# Side-chain edits in a minibinder against a thioesterase domain-containing protein

Target, a thioesterase domain-containing protein or one domain of it: MDRKTLEVLSGKIQNDPYARFLGIELIEINKGYSKLRMPLKGCMQNFVGIAHGGAIFSLADHAFAAASNSHGTLAVALNMSITYISAPSEGSVLVAEAKEISLTPRTALYRIDVSTEDNKLIASCQGIVYRKKNSIPGID

Starting minibinder: MPDFSPEQRAHIRVLEQVAISALANGNAYQMEQLREFVESEPEENDAQLAALPTVKDAVAKYDARHGR

In silico complex, binder last:
Amino acid sequence: MDRKTLEVLSGKIQNDPYARFLGIELIEINKGYSKLRMPLKGCMQNFVGIAHGGAIFSLADHAFAAASNSHGTLAVALNMSITYISAPSEGSVLVAEAKEISLTPRTALYRIDVSTEDNKLIASCQGIVYRKKNSIPGID
Amino acid sequence: MPDFSPEQRAHIRVLEQVAISALANGNAYQMEQLREFVESEPEENDAQLAALPTVKDAVAKYDARHGR
Repeated sequence: MDRKTLEVLSGKIQNDPYARFLGIELIEINKGYSKLRMPLKGCMQNFVGIAHGGAIFSLADHAFAAASNSHGTLAVALNMSITYISAPSEGSVLVAEAKEISLTPRTALYRIDVSTEDNKLIASCQGIVYRKKNSIPGID
Repeated sequence: MPDFSPEQRAHIRVLEQVAISALANGNAYQMEQLREFVESEPEENDAQLAALPTVKDAVAKYDARHGR
């Protein structure tokens, strides 16, 4: 693990304008791993009053992006799928964990789980990336 | 003879699903990445994934259907 690369990546992950708009906070990042949290805002309820599936997916997607790019190589998403399992209570804080399942030089597979802080599983995701030969912009 | 780990088998299944879906849906974006993967003739663990008949066949069929 290159500490300099992770420090630059952490900055990029934390300063992502969409993530900041959503209130996504970086808890931890390591090679092939990320952990993020997002307090559910009132505006994240859908028109029937339950947590918006798009908000849940946005948190999962950011965790996936953080983990897949954690090696410093530019990774582009090929596919991501989400299974919604349960609805979080209003005012919950959601936690996303992205874990690298398999890594090769050119492709990688990730599992992303979204849970409440008290470990109620909300959604489970699977994401696969294609890894480009070039580095992430700003990392040499 | 090397065996794929459970994690590698999951990786293979997902990559094959992407290839099948990209062909079926005419997904040019996904196919661009898969074509680059197959045509780069990568080494090591990638060589096994890029050689998967499902992946190679999907790229070849897509390219034939779209005049490449």

The site combines a largely hydrophobic strand surface (Val76, Leu78, Ile101, Leu109, Ile128, Tyr130), a polar edge (Ser102, Thr104, Thr107) and loops bearing Pro105, Arg106 and Lys132. The binder has 68 residues, so every higher number denotes a target residue, and all lower numbers used here belong to the binder. Its helices 1 and 2 lie against the strands, while a loop and helix 3 meet target residues 104 to 106.

All structures and all effects on binding are computed rather than measured. Each variant is made from, and compared with, the best design so far, called the parent sequence.

## The helices along the target strands

Under H11L and L15W, predicted binding to the target is far worse. In the parent sequence, His11 hydrogen-bonds to Ser102 and Thr107, and Leu15 rests against Ile128. Leucine cannot supply those bonds and tryptophan may crowd the strand, but the variant cannot be placed reliably, and neither edit is isolated.

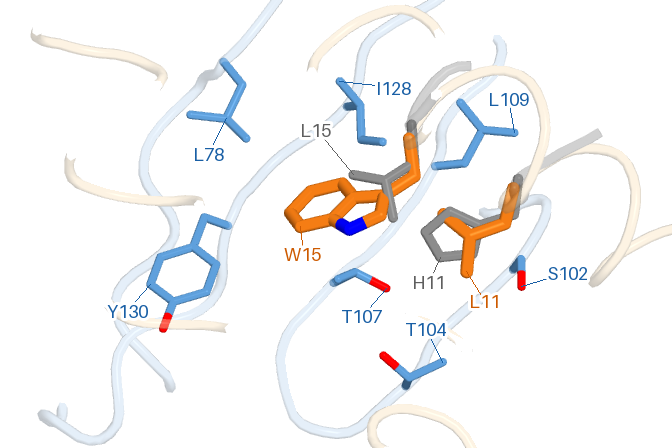
H11L and L15W near target Ser102, Thr107, Leu109 and Ile128, with old side chains in gray, new ones in orange and target residues in blue. The close-ups each come from a single predicted structure, whose polar contacts are dashed; some don't hold up in repeat predictions, and the text doesn't count them.

The Q33E variant is predicted to bind about equally and is not retained. Glu33 keeps the packing of Gln33 against Leu78 and Tyr130, adds Val76 and turns a hydrogen bond with Lys132 into a salt bridge. Losses elsewhere, including the bridge from Glu36 to Arg106, may cancel the benefit.

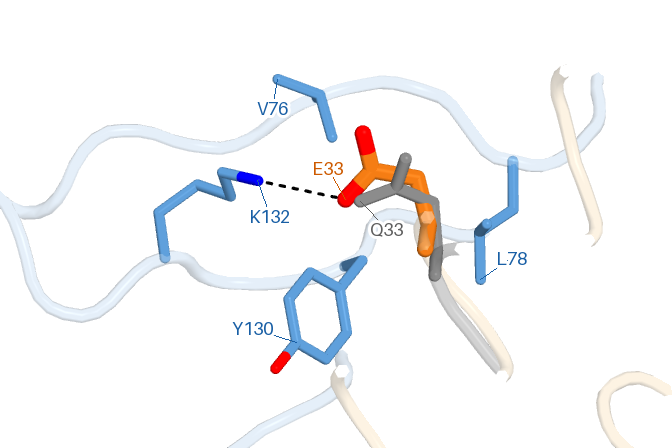
Q33E beside target Val76, Leu78, Tyr130 and Lys132.

E36Q with N45Y is expected to lower affinity greatly. Glu36 normally pairs with Arg106 and Lys132, while Asn45 lies against Thr104. Removing the charge or enlarging the loop residue could each be costly, but no dependable model of the complex emerges.

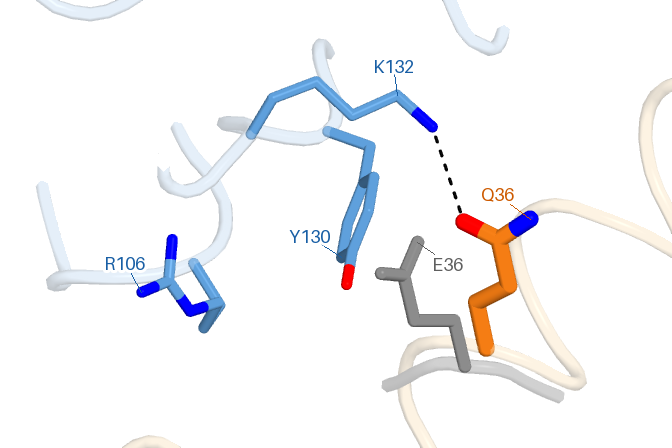
E36Q with target Arg106, Tyr130 and Lys132.

For Q33V with D46V, the direction of predicted binding is steeply downward. Valine can reproduce neither the hydrogen bond from Gln33 to Lys132 nor those from Asp46 to Thr104 and the Arg106 backbone. Its branching also suits helices poorly. The binder's placement is uncertain, so both explanations are tentative.

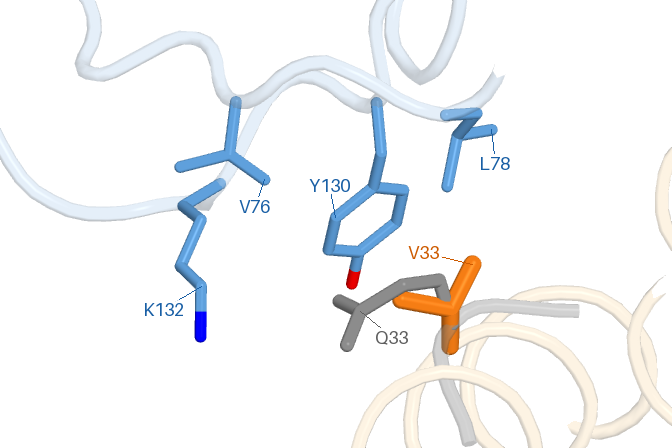
Q33V with target Val76, Leu78, Tyr130 and Lys132.

Under A10P, modelled binding is worse. Ala10 only grazes Leu109, whereas Pro10 packs against it. Proline lacks the backbone hydrogen-bond donor that a helix uses, so strain in helix 1 may outweigh the added contact.

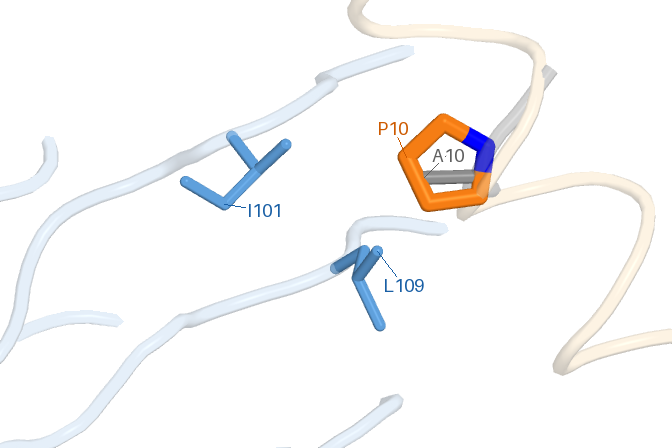
A10P near target Ile101 and Leu109.

## The polar edge and the basic loops

The D46E variant is predicted to bind better and becomes the parent sequence. Asp46 contacts Thr104, Pro105 and Arg106, yet the longer Glu46 has no lasting target partner. Elsewhere, Leu15 gains Thr107, Gln33 gains Val76 and Ser40 gains Arg106, while Glu36 loses its bridge to Arg106 and Asn45 leaves Thr104. The benefit may come from this resettling, since the edited residue's own contacts do not explain it.

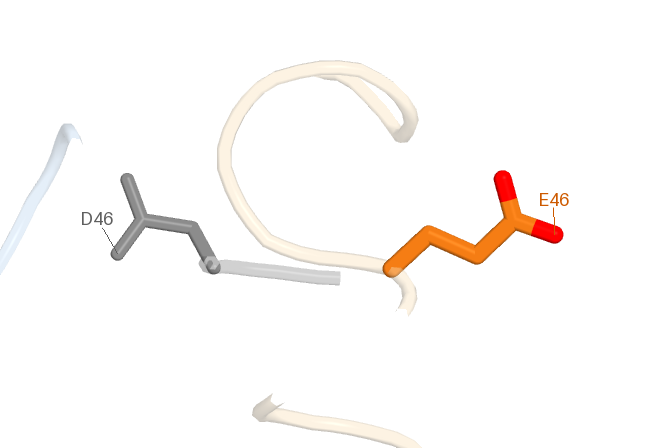
D46E, with the old binder superimposed on the new pose and no target residue near enough to draw.

V14S with Q48S is expected to lower affinity. Val14 sits on Leu109 and Ile128, which the small, polar Ser14 hardly reaches. Gln48 packs against Thr104 and hydrogen-bonds to it and Thr107, whereas Ser48 keeps only the bond to Thor104. Either loss could contribute.

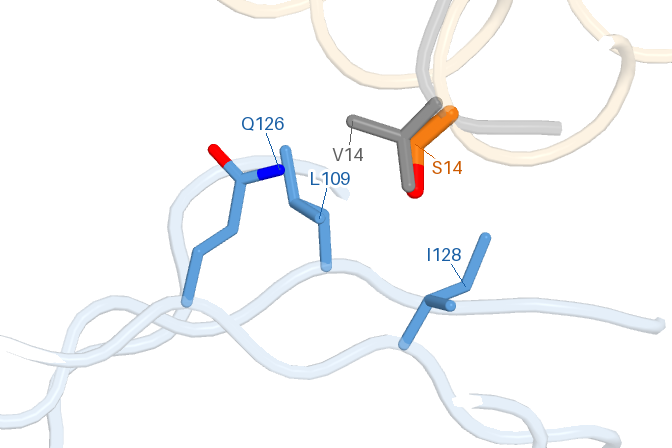
V14S facing target Leu109, Gln126 and Ile128.

With Q33E and S40V, predicted binding moves downward. Glu33 again forms a salt bridge with Lys132 but now lacks the Val76 contact, and Val40 gives up the contact of Ser40 with Arg106. Suspicion falls on S40V because Q33E alone is neutral, although that comparison uses an earlier parent sequence.

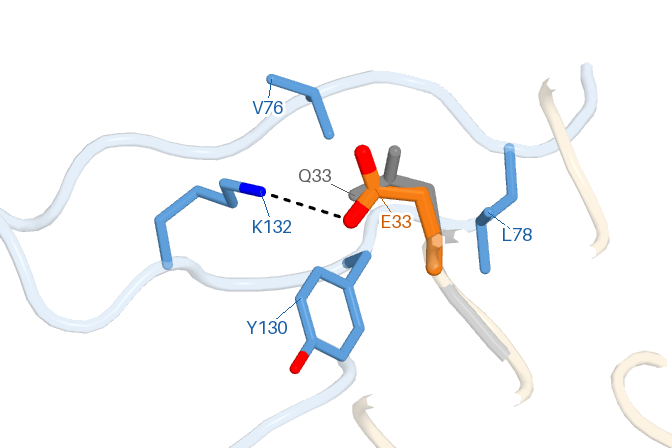
Q33E among target Val76, Leu78, Tyr130 and Lys132.

Under E36R and E44Q, computed binding is much worse. Arg36 still lies against Tyr130 but puts a positive charge beside Lys132, where Glu36 forms a salt bridge. Gln44 loses the bridge from Glu44 to Arg106 and only brushes Pro105. Both edits plausibly spoil the charge match with these basic loops.

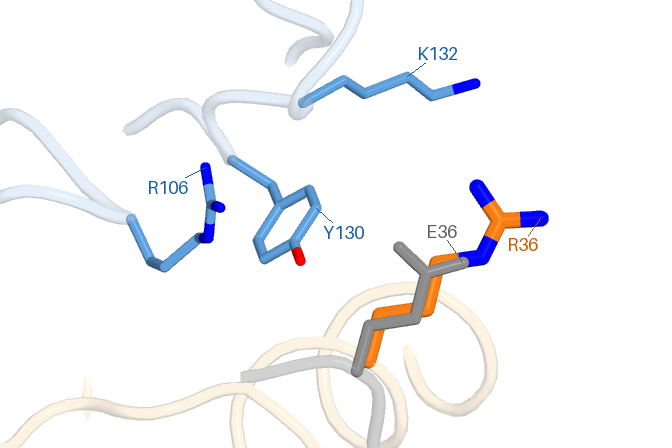
E36R beside target Arg106, Tyr130 and Lys132.

The S40E variant binds about equally in the prediction and is set aside. Position 40 trades packing against Arg106 for a salt bridge with Lys133. Glu41 also pairs with Lys133, and Glu36 regains Arg106. Exposed ion pairs often yield little net energy because water already solvates them well, which may apply here.

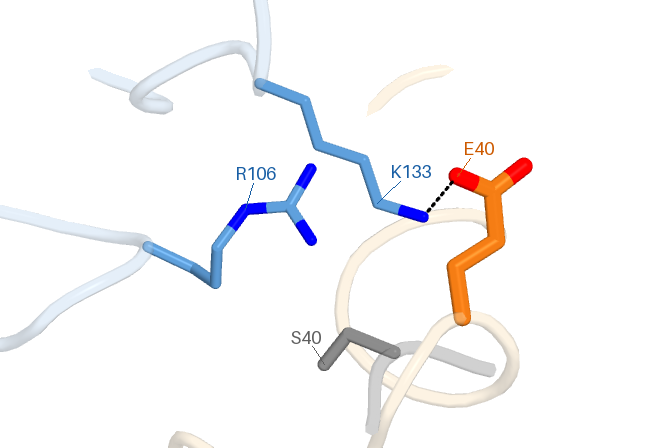
S40E near target Arg106 and Lys133.

F37L is expected to leave affinity intact, and the parent sequence is unchanged. Leu37 keeps the contacts of Phe37 with Arg106 and Tyr130, though not with Thr107. A medium-sized aliphatic side chain therefore appears sufficient.

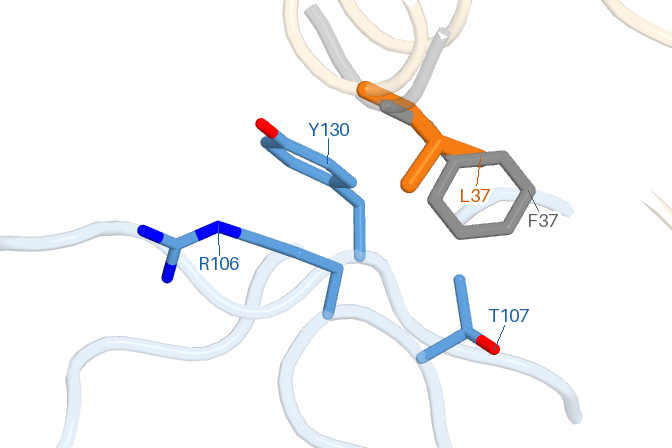
F37L with target Arg106, Thr107 and Tyr130.

For Q8S, predicted binding shows no clear shift, and Gln8 stays. Both side chains merely skim Ser102, consistent with a peripheral position on helix 1.

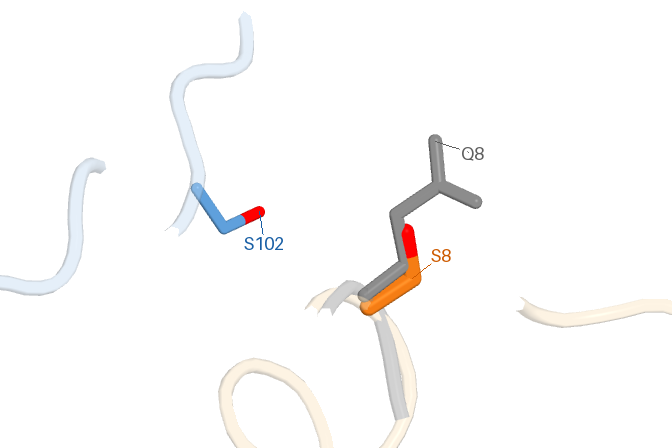
Q8S beside target Ser102.

Under S40A and E44L, predicted binding is far worse. Both new residues still touch Arg106, but Leu44 lacks the salt bridge and the Pro105 contact of Glu44. A new bridge from Glu43 to Arg106 apparently fails to compensate. The lost charge is a likely cause, though S40A may contribute.

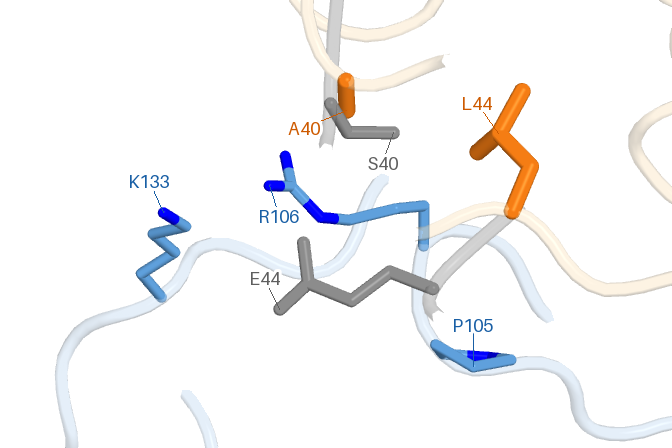
E44L and S40A around target Pro105, Arg106 and Lys133.

The variant carrying E36Y and E44I is predicted to bind much more weakly. Tyr36 retains the Tyr130 contact without the bridge to Lys132, and Ile44 disengages from Pro105 and Arg106. Gln33 also loses its bond to Lys132. Uncharged bulk seems a poor substitute for this pair of acids.

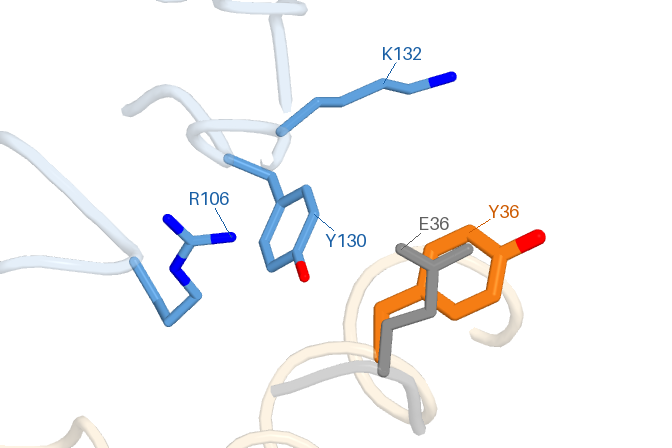
E36Y near target Arg106, Tyr130 and Lys132.

L15K is expected to lower affinity sharply. Leu15 packs against Thr107 and Ile128; Lys15 stays on Thr107 and adds a hydrogen bond there, but leaves Ile128. The bridge from Glu44 to Arg106 disappears too. A positive charge between a hydrophobic strand and a basic loop probably costs more than the bond returns.

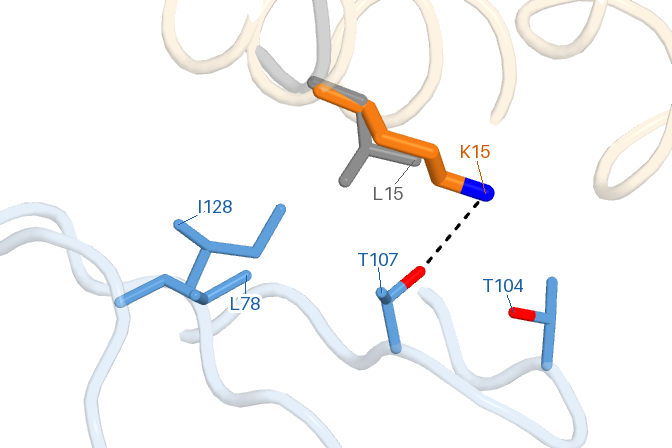
L15K among target Leu78, Thr104, Thr107 and Ile128.

With R9Q and E44L, computed binding falls steeply. Position 9 makes no persistent target contact as either residue, while Leu44 again touches Arg106 without a salt bridge. Every variant that replaces Glu44 fares badly, which implicates that acid, although each also carries a second edit.

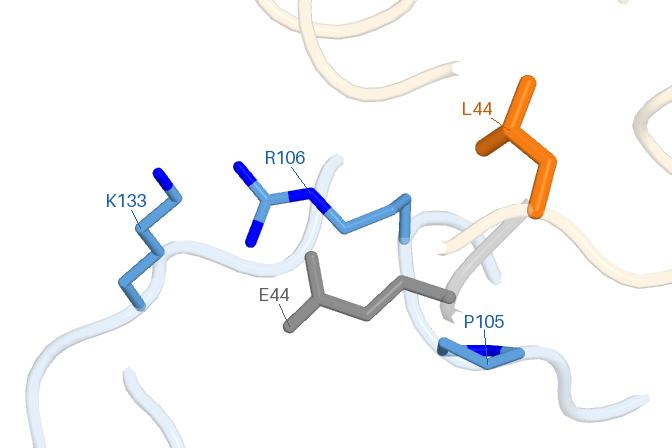
E44L near target Pro105, Arg106 and Lys133.

## The surfaces around target Thr104 and Tyr130

Under A47V, predicted binding is better, and the edit enters the parent sequence. Ala47 has no stable target contact, whereas Val47 reaches Thr104. Asn45 also settles against Thr104 and Pro105, and Gln48 bonds to the Arg106 backbone. A closer fit along this edge seems to outweigh lost contacts between Thr107 and both Leu15 and Phe37, and between Pro105 and Glu44.

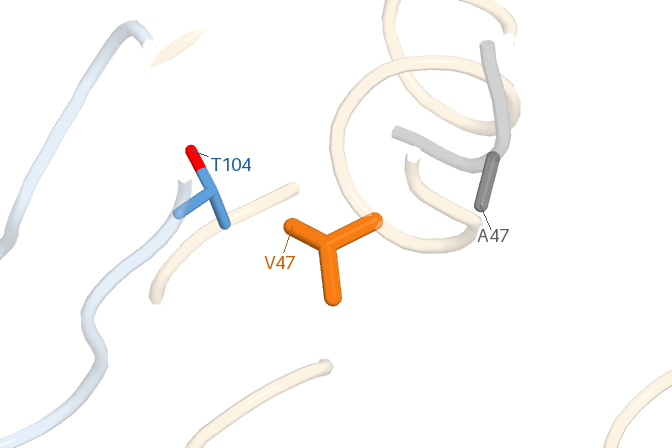
A47V beside target Thr104, with the old binder superimposed on the new pose.

The variant with Q33F and V47M is predicted to bind better, and both edits are carried forward. Phe33 covers Val76, Leu78 and Tyr130 and packs against Lys132 in place of the former hydrogen bond. Met47 keeps the Thr104 contact. Val18 gains Leu78, and Leu15 shifts from Ile128 to Thr107. An aromatic ring plausibly suits this hydrophobic patch, but the gain cannot be assigned to either edit alone.

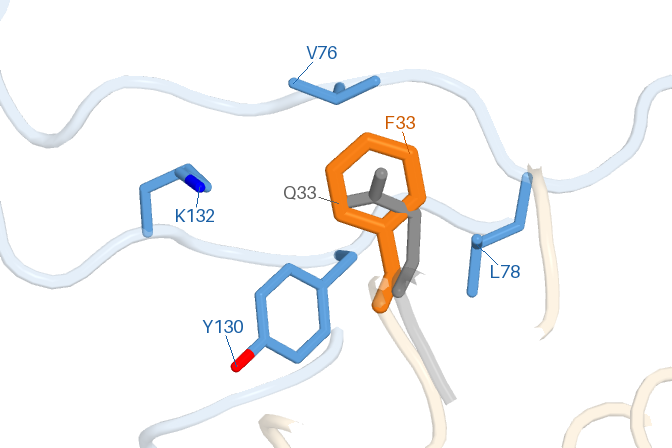
Q33F with target Val76, Leu78, Tyr130 and Lys132.

F37W is expected to lower affinity and is not kept. Phe37 now contacts only Arg106, and Trp37 adds Tyr130. However, Phe33 and Glu36 lose their hold on Lys132, and Ser40 leaves Arg106, suggesting that the larger ring displaces its neighbours on helix 2.

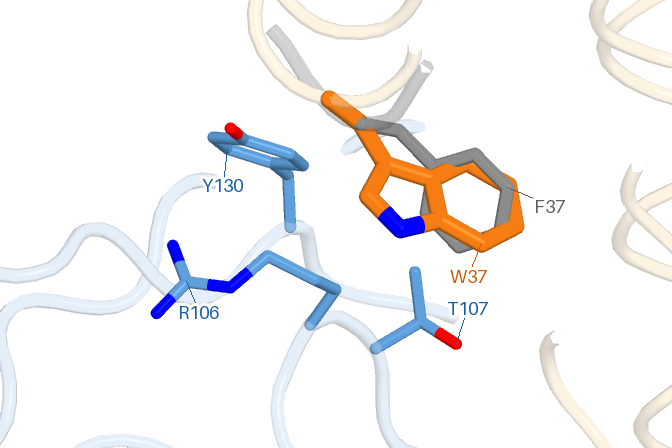
F37W beside target Arg106, Thr107 and Tyr130.

## The interface as a whole

The best design overall carries Q33F, D46E and A47M (by way of valine). Its interface is modelled with confidence, and its predicted binding is far better than that of the starting design.

Final sequence: MPDFSPEQRAHIRVLEQVAISALANGNAYQMEFLREFVESEPEENEMQLAALPTVKDAVAKYDARHGR

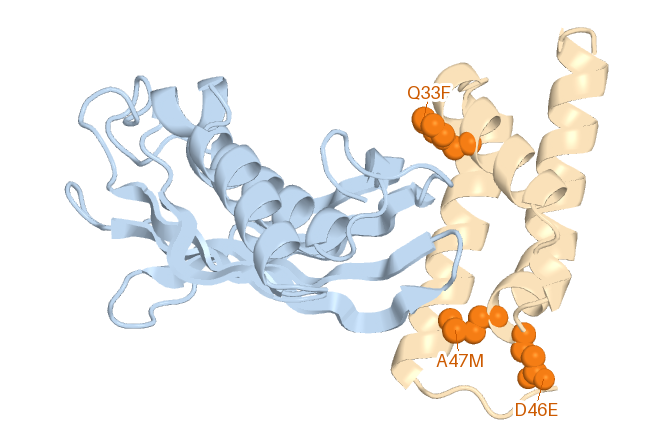
The final complex, with the target in pale blue, the binder in pale orange and side chains that differ from the start as orange spheres.

The predictions favor hydrophobic cover over the target strands, supplied by binder Val14, Leu15, Val18 and Phe33, with phenylalanine or leucine at position 37. Along the polar edge, they favor hydrogen bonds from His11 to Ser102 and Thr107 and from Gln48 to Thr104, together with a nonpolar residue larger than alanine at position 47. Glutamate is preferred to aspartate at position 46, apparently for indirect reasons.

Near the basic loops, the predictions favor keeping the acids: Glu36 pairs with Lys132, and Glu44 appears worth retaining, although it is not among the final contacts. Extra salt bridges bring no evident gain. They disfavor proline at position 10, lysine at 15 and tryptophan at 37. On the weaker evidence of paired edits, they also disfavor removing those acids, replacing His11 with leucine or shortening Val14 and Gln48 to serine.